# Fitting a minibinder to an exposed hydrophobic patch with a charged rim

A hydrophobic patch ringed by charges poses a double problem. A binder has to cover the nonpolar side chains, and it has to offer partners to any charged groups that it cuts off from water. Here the patch belongs to a DUF4435 domain-containing protein from Eubacteriales, and the binder is a helical miniprotein of 72 residues. All structures and binding effects are computational predictions, with no experimental measurements behind them.

Target sequence: MAKTFLWIEDRKGKASYIFWENFMKQLYPDVIVESKKNNSELVKSVKALQDIENKYIIVFDNSFDNLQVVMEQKRLKRYVSEKKNVFLLDIICFEYILLEFKELIEWIYAPKDEFLEKRAGTITARHKLVKFLQDDNFDYKGIREIVEYDKNIEEHNIEQLSAKLLFDLTRNTGFEVSKGVIGECWIKSCCEWKERQEDDICGLDNSRLSVFDKMKRIYMGSSLKLQFSKVGLEVVT

Starting binder: MSILEAMEEFAYELAKNSDAEREELQMILLDELLRYAREEFPEKDISDPKVVRELAAIMDIAMDIIDDYRRQ

The two are predicted to dock like this:
């Protein structure tokens, strides 16, 4: 029976790999997630791929501000176009998927959480970035002109900005995301809230979402539903 | 002469004088473009998305020259 693979660049143990492995296990359990370790090895693996019986979905970060990555992506697109069983998933990066997730803030913060006020500037920056990148005719003006964000944060590219914003929004919560960490609240069912103090509860304190429920909401509330359908995966209902 | 004109001339000469695979020629062109951009316009931030878009467009034109030469 023909298999379907999801190829990603990140090593096992990185937040991105852990997310994709858990996500696919819940929504597309027959898809095999494989790490290709880095961008260069991923592109070489696609070029060398001779199998025509299995299906391969390639996750490669989209860059607007790193010419070498842009040229790697163009090379990858060319190799993909030459193969009928290989497809490129059109996303910016893992961190942006979580940033664009419509329920992100509602999950992290309970109503009246003091962090809503303390992190208001970061929340605003996230809303502006998401809106900016959803504009079909957006002009590549400097990101800093559109995003009013803490000037102490160094922002060289969309992937780094997404990672920094996601960390700043999620740090010190069960949803924390950094390079080697993905908070348990992303990949485990909701905990029993009856044992929590009021100031310990998240935005899901009255919810009892399974891991499947969480992954399905991320799927429905981000670009992933559309992008997976474009690469021929059946819609999850 | 402009970066675009320099890269067009370089791509044509590269296509004329080399049998290297397309991927190798792309890397050679990219190295030359980055060298030229850094030397001639050191004040430009080559990580600025506007600049990256301009340089990527130049690369597309240069690769089109190689592809066209090899078709004939």
């Amino acid at each position: 029976m023909a298999k379907t693979f999801l190829w990603i660049e990140d090593r096992k143990g990185k937040a991105s790999y852990i997310f994709w492995e858990n996500f696919m296990k819940q929504l597309y359990p027959d898809v095999i997630v494989e790490s290709k370790k880095n961008n260069s090895e991923l592109v070489k693996s696609v070029k060398a791929l001779q199998d025509i019986e299995n299906k391969y979905i390639i996750v490669f970060d989209n860059s607007f501000d790193n010419l070498q990555v842009v040229m790697e992506q163009k090379r990858l697109k060319r190799y993909v176009s030459e193969k009928k069983n290989v497809f490129l998933l059109d996303i910016i990066c893992f961190e942006y998927i979580l940033l664009e997730f419509k329920e992100l803030i509602e999950w992290i913060y309970a109503p009246k959480d003091e962090f809503l006020e303390k992190r208001a500037g970061t929340i605003t920056a996230r809303h502006k970035l998401v809106k900016f990148l959803q504009d079909d005719n957006f002009d590549y003006k400097g990101i800093r002109e559109i995003v009013e964000y803490d000037k102490n944060i160094e922002e060289h590219n969309i992937e780094q900005l997404s990672a920094k914003l996601l960390f700043d929004l999620t740090r010190n919560t069960g949803f924390e995301v950094s390079k080697g960490v993905i908070g348990e609240c992303w990949i485990k069912s909701c905990c029993e809230w009856k044992e929590r103090q009021e100031d310990d509860i998240c935005g899901l304190d009255n919810s009892r979402l399974s891991v499947f429920d969480k992954m399905k909401r991320i799927y429905m509330g981000s670009s992933l539903k559309l992008q997976f359908s474009k690469v021929g995966l059946e819609v999850v209902t | 002469m402009s970066i675009l004109e320099a890269m067009e001339e370089f791509a044509y000469e590269l296509a004329k004088n080399s049998d290297a695979e397309r991927e190798e020629l792309q890397m050679i062109l990219l190295d030359e473009l980055l060298r030229y951009a850094r030397e001639e316009f050191p004040e430009k931030d080559i990580s600025d998305p506007k600049v990256v878009r301009e340089l990527a467009a130049i690369m597309d034109i240069a690769m089109d020259i190689i592809d066209d030469y090899r078709r004939q």

The target's L67 and M71 form the middle of the patch. Its K47, K74, R75 and R78 make a basic flank, while its loops carry the acidic D65, E154 and E155. The binder meets this surface with helices 2 and 3 and the adjoining loops. Mutations always refer to the binder, and each round is compared with the running best, initially the starting design.

## Helices 2 and 3 and the loop between them

Round 1 is D48E+L55G+D60G. Loop residue D48 grazes target Y140, while on helix 3, L55 rests against target L67 and D60 forms a salt bridge with target K74. Predicted binding is greatly reduced, and no reliable pose emerges. Glycine removes both helix side chains and tends to destabilize helices, either of which could explain the loss.

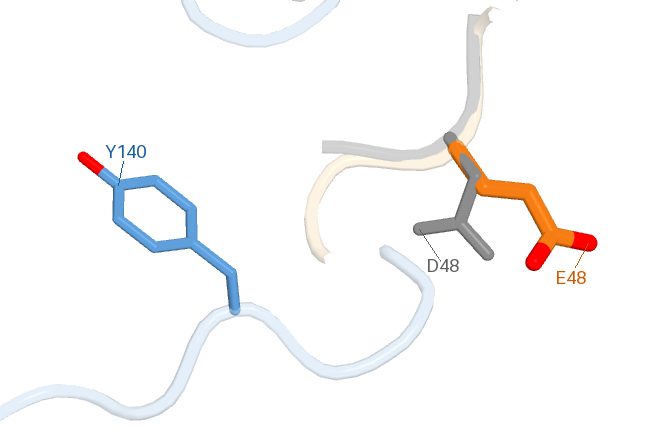
D48E near target Y140, overlaid on the earlier pose, with the old side chain gray, the new one orange and the target blue. Throughout, dashed lines are the polar contacts of just the one model drawn; the text counts only contacts that most of the models share.

Round 2, M27W+P49W, replaces a helix 2 methionine that brushes target R75 and a helix 3 proline seated against target F64, D65 and Y140. The variant is predicted to bind worse. W27 lies against target R75, and W49 meets target D139, Y140, K141 and H156. Giving up target F64 and D65 may cost more than these new contacts return.

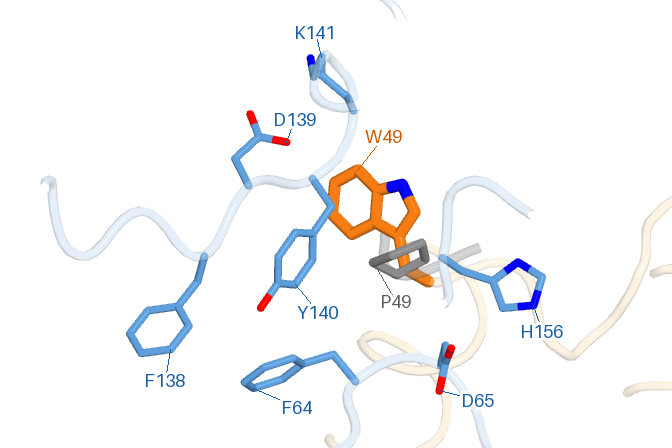
P49W among target F64, D65, D139, Y140, K141 and H156.

In round 3, L33I+S47K, both old residues are peripheral: L33 on helix 2 skims target L67, and S47 in the loop skims target D65 and H156. Predicted binding is improved, and this becomes the running best. I33 remains marginal, but binder K47 forms a salt bridge with target E154. That pairing plausibly outweighs the packing lost between L30 and target M71 and between P49 and target D65, although neither mutation is tested alone.

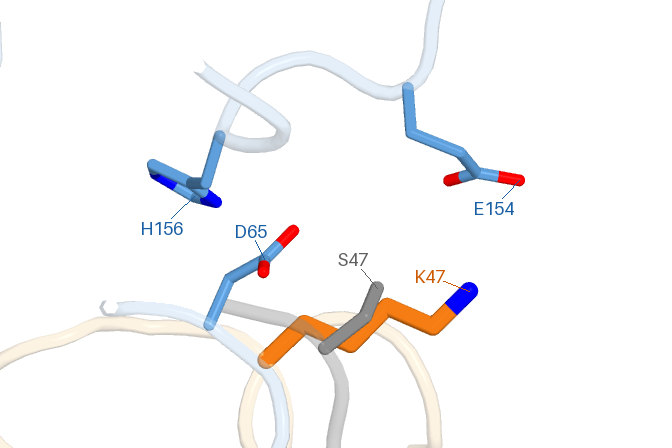
S47K beside target D65, E154 and H156.

Round 4 applies L30M+K47H+L55F. L30 on helix 2 covers target L67 and Q68, binder K47 pairs with target E154, and L55 touches target L67. This combination is predicted to bind worse. M30 adds contact with target M71, F55 stays on target L67, and H47 meets target Y140 and hydrogen-bonds to the backbone of target D65. Lost salt bridges may be the reason: the one to target E154 disappears, as does the one between binder E23 and target K47.

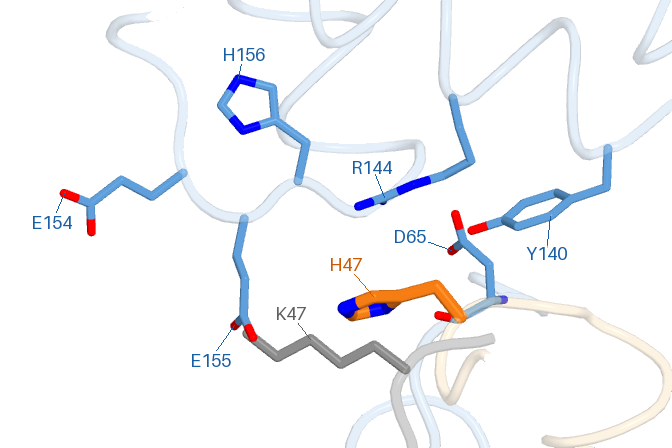
K47H with target D65, Y140, E154 and their neighbors.

## The hydrophobic patch and its borders

Round 5 is R22G+L34M+D60Q. On helix 2, R22 lies against the like-charged target R78 and L34 against target L67, while D60 on helix 3 pairs with target K74. Predicted binding is sharply reduced. G22 and Q60 make no lasting contact, M34 only grazes target L67, and binder E23 loses its links to target K47 and Y79. Any relief of charge repulsion appears small beside these losses.

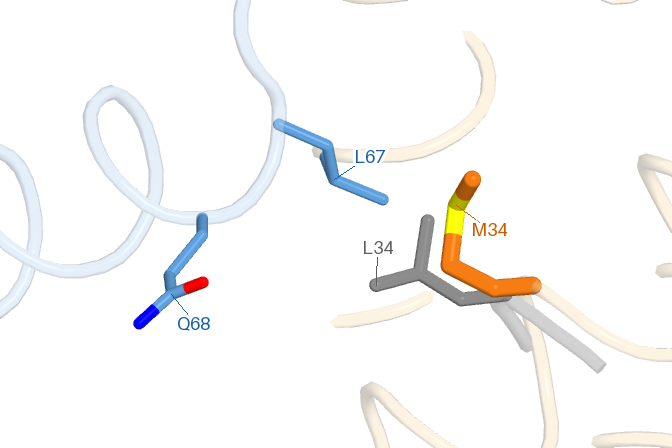
L34M next to target L67 and Q68.

Round 6, K47R+V52Y, alters the lysine paired with target E154 and a helix 3 valine nestled against target D65 and L67. The design is predicted to bind far worse and cannot be placed with confidence. Since arginine keeps the positive charge, suspicion falls on the tyrosine, which may be too large for the valine's space.

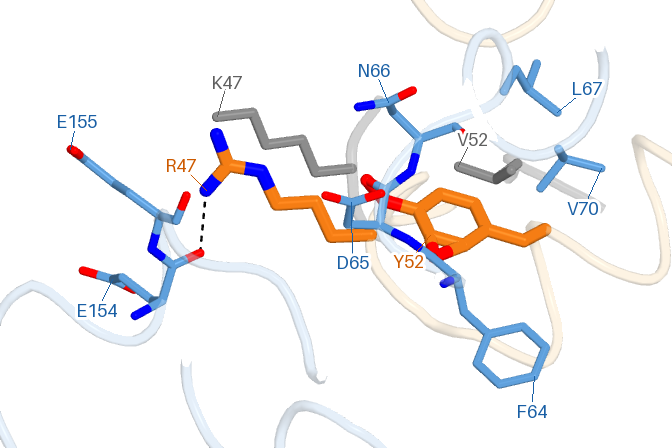
V52Y and K47R with target F64, D65, L67, V70 and E154.

Round 7 makes L30F+M59L, where L30 contacts target L67 and Q68, and M59 on helix 3 leans on target M71. Predicted binding is greatly reduced, with no dependable complex to inspect. Both replacements are hydrophobic, so shape is the likely issue: a rigid ring may crowd the patch, and branched leucine may lack methionine's reach.

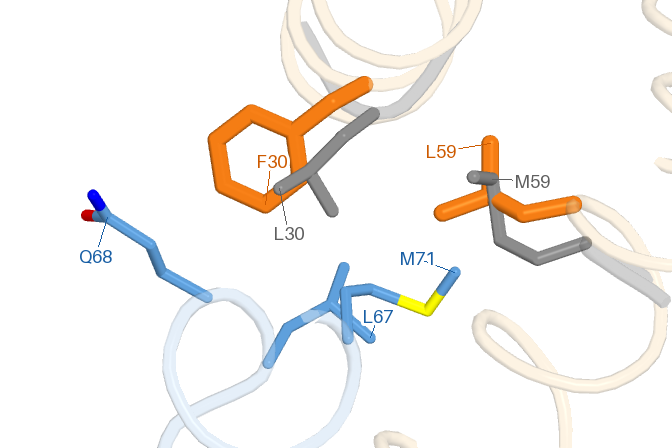
L30F and M59L around target L67, Q68 and M71.

## The basic flank

Round 8 is E23Q+M59V. E23 on helix 2 forms a salt bridge with target K47, hydrogen-bonds to target Y79 and lies along target R75; M59 touches target M71. The variant is predicted to bind much worse, and its placement is uncertain. Glutamine gives up the charge, while valine is short and a poor helix former, so either could be responsible.

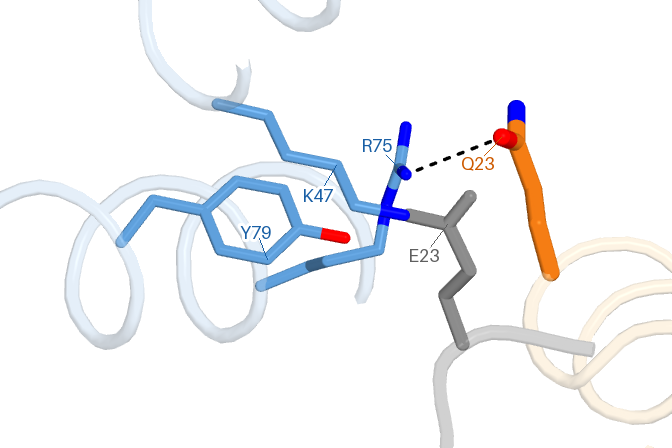
E23Q with target K47, R75 and Y79.

Round 9 combines N17H+E23D+Q26E. N17 on helix 1 has no stable target contact, E23 engages target K47, R75 and Y79, and Q26 on helix 2 touches target M71 and hydrogen-bonds to target R75. Predicted binding is essentially unchanged, so the running best stays. H17 remains free, D23 keeps the links to target K47 and Y79, and E26 forms salt bridges with target R75 and R78. Desolvating the added charge and losing this position's packing on target M71 may cancel the gain.

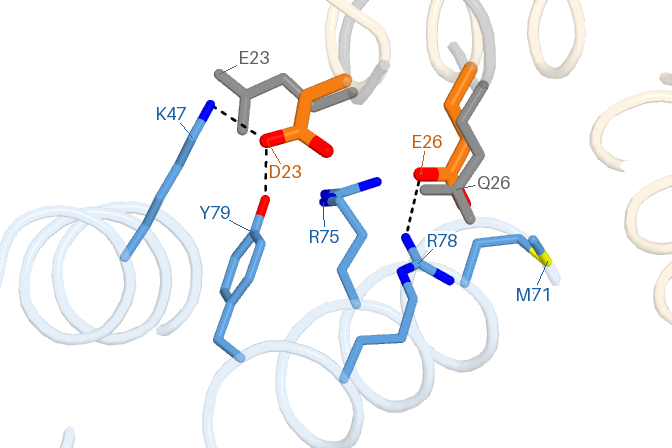
E23D and Q26E facing target K47, M71, R75, R78 and Y79.

Round 10, R22Y+Q26M+D60V, changes the arginine beside target R78, the glutamine on target M71 and R75, and the aspartate paired with target K74. Predicted binding is strongly reduced, and no convincing pose is found. Greasier side chains probably leave the target's basic groups short of polar partners.

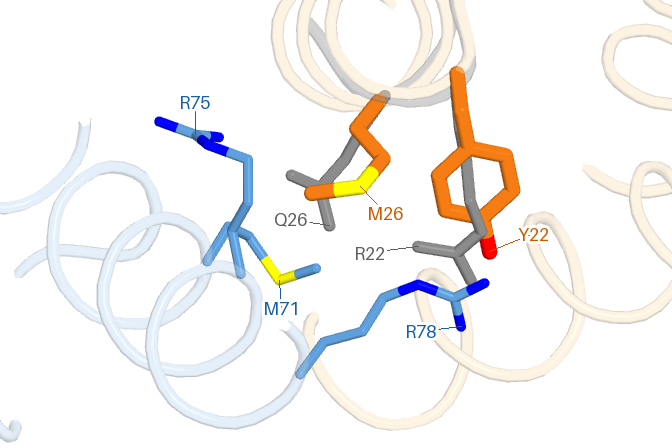
Q26M and R22Y overlaid on the earlier pose, with target M71, R75 and R78.

## From the acidic loops to the central patch

Round 11 is K47G+V52Y, affecting the salt bridge to target E154 and the packing against target D65 and L67. The design is predicted to bind far worse, without a trustworthy pose. Tyrosine 52 has now fared badly alongside both arginine and glycine at binder position 47. This supports crowding as a cause, though both variants also lack the lysine.

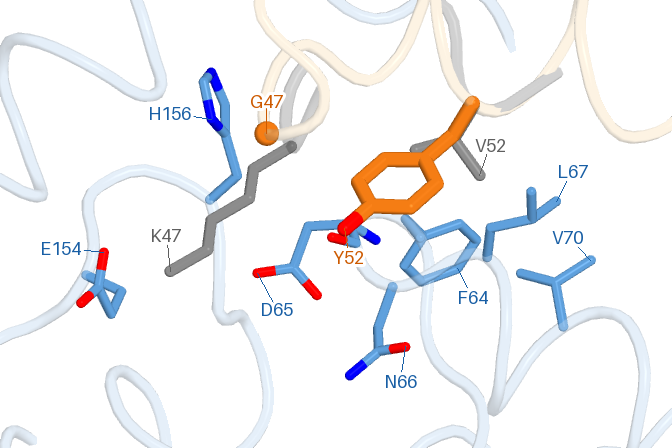
V52Y and K47G overlaid on the earlier pose, with target F64, D65, L67 and E154.

Round 12 brings E13S+L30T+I46Y. E13 on helix 1 has no regular partner on the target, L30 covers target L67 and Q68, and loop residue I46 brushes target D65. The variant is predicted to bind better and becomes the running best. S13 and Y46 add no contacts, but T30 touches target L67, Q68 and M71. Nearby, binder M27 settles against target R75 and binder D31 hydrogen-bonds to target Q68. The smaller threonine may let helix 2 sit closer, although its effect is not isolated.

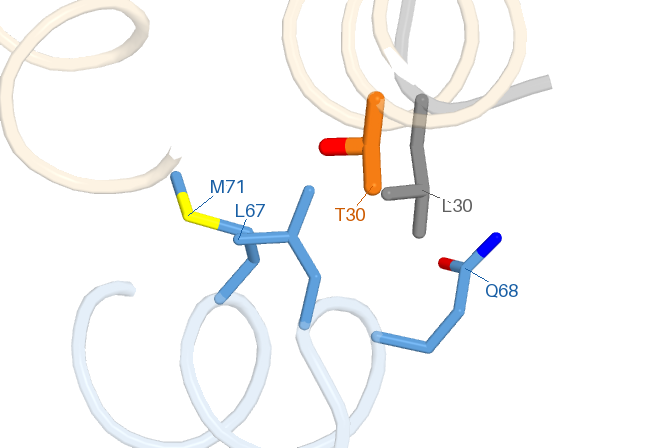
L30T against target L67, Q68 and M71.

Round 13 is D31Y+L34S+V52K. D31 hydrogen-bonds to target Q68, L34 covers target L67 and Q68, and V52 sits among target F64, D65 and L67. Predicted binding is severely reduced, and the binder finds no well-defined position. A likely cause is the replacement of two nonpolar neighbors of target L67 with a small hydroxyl side chain and a long charged one.

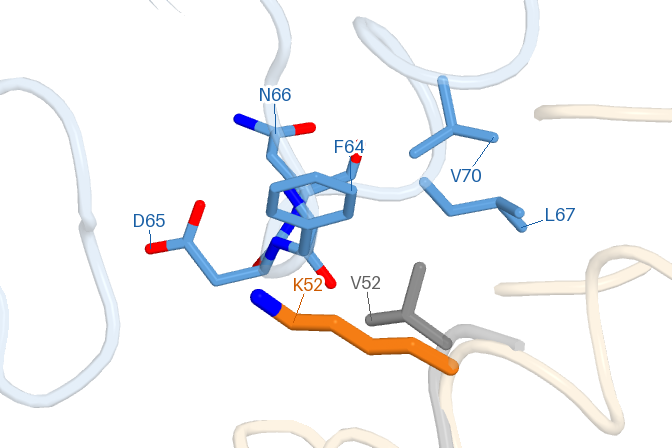
V52K overlaid on the earlier pose, with target F64, D65, N66, L67 and V70.

In round 14, Q26N+D45L, the glutamine lies on target M71 and R75 and hydrogen-bonds to the latter, while the loop aspartate sits near the like-charged target E155. This pair is predicted to bind much worse. N26 holds target R75 but loses M71, and L45 makes no lasting contact. Binder E23 also slips off target R75, and binder T30 off target L67. Shortening residue 26 may therefore disturb the seating of helix 2.

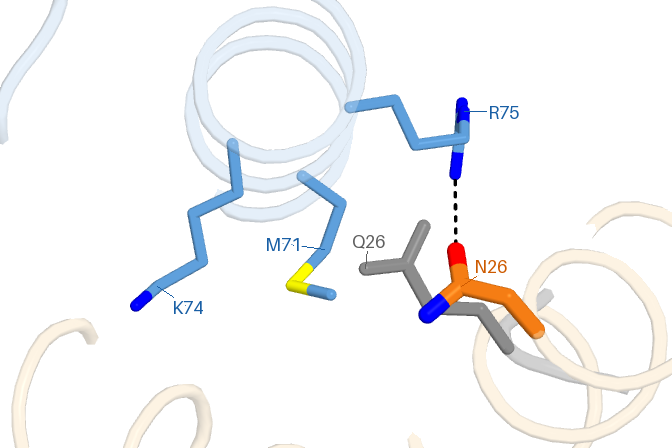
Q26N near target M71, K74 and R75.

Round 15, D31Y+L55A, replaces the hydrogen-bond partner of target Q68 and a leucine resting on target L67. Predicted binding is reduced. Y31 finds no steady partner, while A55 still touches target L67. Both the missing hydrogen bond and the smaller nonpolar surface could contribute.

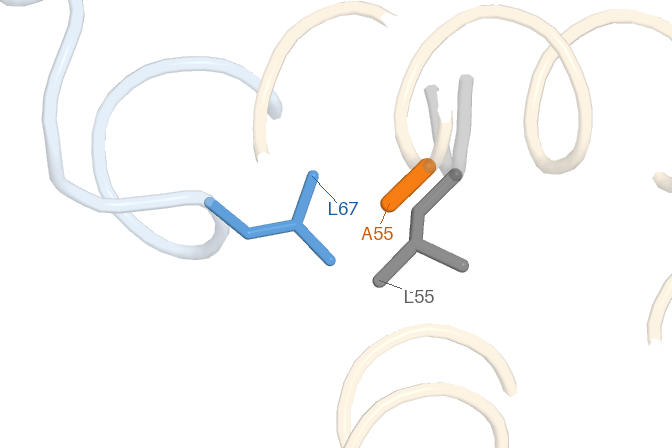
L55A beside target L67.

## The charged rim

Round 16 is A20K+K47S+A56S. Loop residue A20 makes no stable contact, binder K47 pairs with target E154, and A56 on helix 3 lightly touches target L67, V70 and K74. The design is predicted to bind worse. K20 stays unengaged, S47 rests on target H156, and S56 hydrogen-bonds to target K74. These contacts apparently do not make up for the salt bridge.

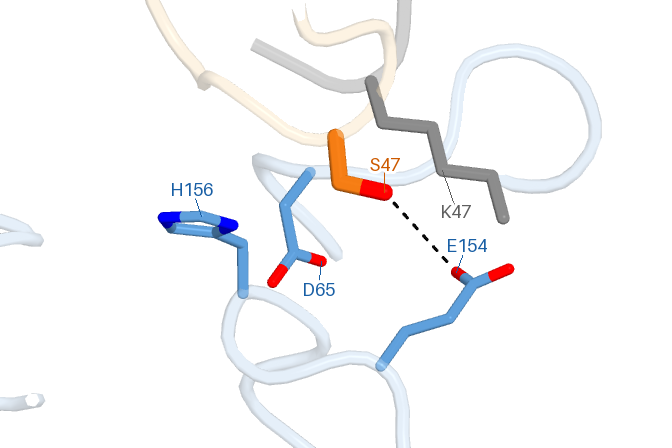
K47S with target D65, E154 and H156.

Round 17, M27D+K47E, puts acids in place of the methionine lying on target R75 and the lysine paired with target E154. Predicted binding is reduced. D27 forms a salt bridge with target R75, but binder Q26 loses its hold on that arginine, and E47 merely grazes target D65. Despite new backbone hydrogen bonds nearby, helix 2 seems largely to trade interactions, while the loop presents a negative charge to an acidic surface.

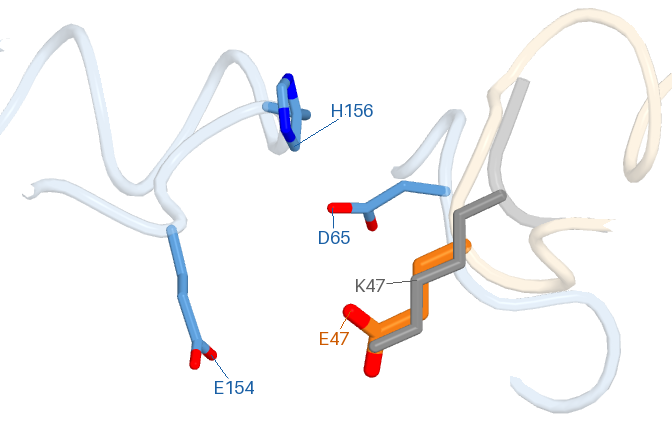
K47E with target D65, E154 and H156.

## What this target wants from a binder

The best design overall comes from round 12 and carries E13S+L30T+L33I+I46Y+S47K. It is predicted to bind far better than the starting design, with a confidently modelled interface.

Final binder: MSILEAMEEFAYSLAKNSDAEREELQMILTDEILRYAREEFPEKDYKDPKVVRELAAIMDIAMDIIDDYRRQ

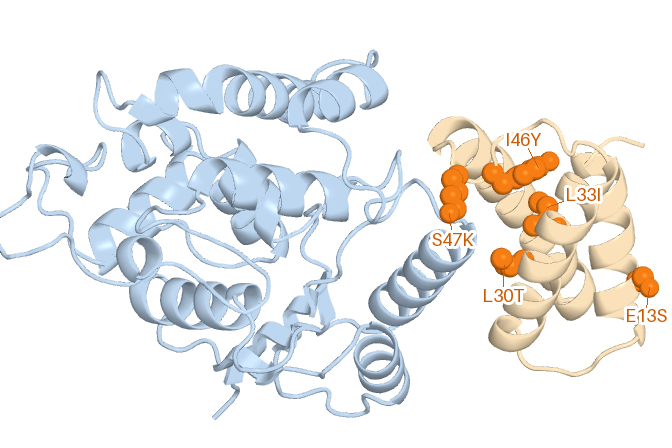
The whole final complex, with the target pale blue, the binder pale orange and side chains that differ from the start as orange spheres.

Because every round combines mutations, preferences at single positions are inferences. Over the target's L67 and M71, the predictions favor a closely fitted, mostly nonpolar surface: binder L34, V52, L55 and M59, with compact threonine at 30. Binder P49 extends this surface toward target F64 and Y140.

Around the rim, they favor complementary polar groups. The binder is best served by glutamate or aspartate at 23 for target K47, aspartate at 60 for target K74, aspartate at 31 for target Q68, and lysine at 47 for target E154. Binder E21 also pairs with target K47 but is never varied. Binder position 26 appears to need a polar side chain as long as glutamine or glutamate beside target R75.

The predictions argue against aromatic bulk at binder positions 30, 49 and 52, against shrinking the leucines at 34 and 55, and against removing or reversing paired charges. Added contacts, even salt bridges, need not improve predicted binding when they displace interactions already in place.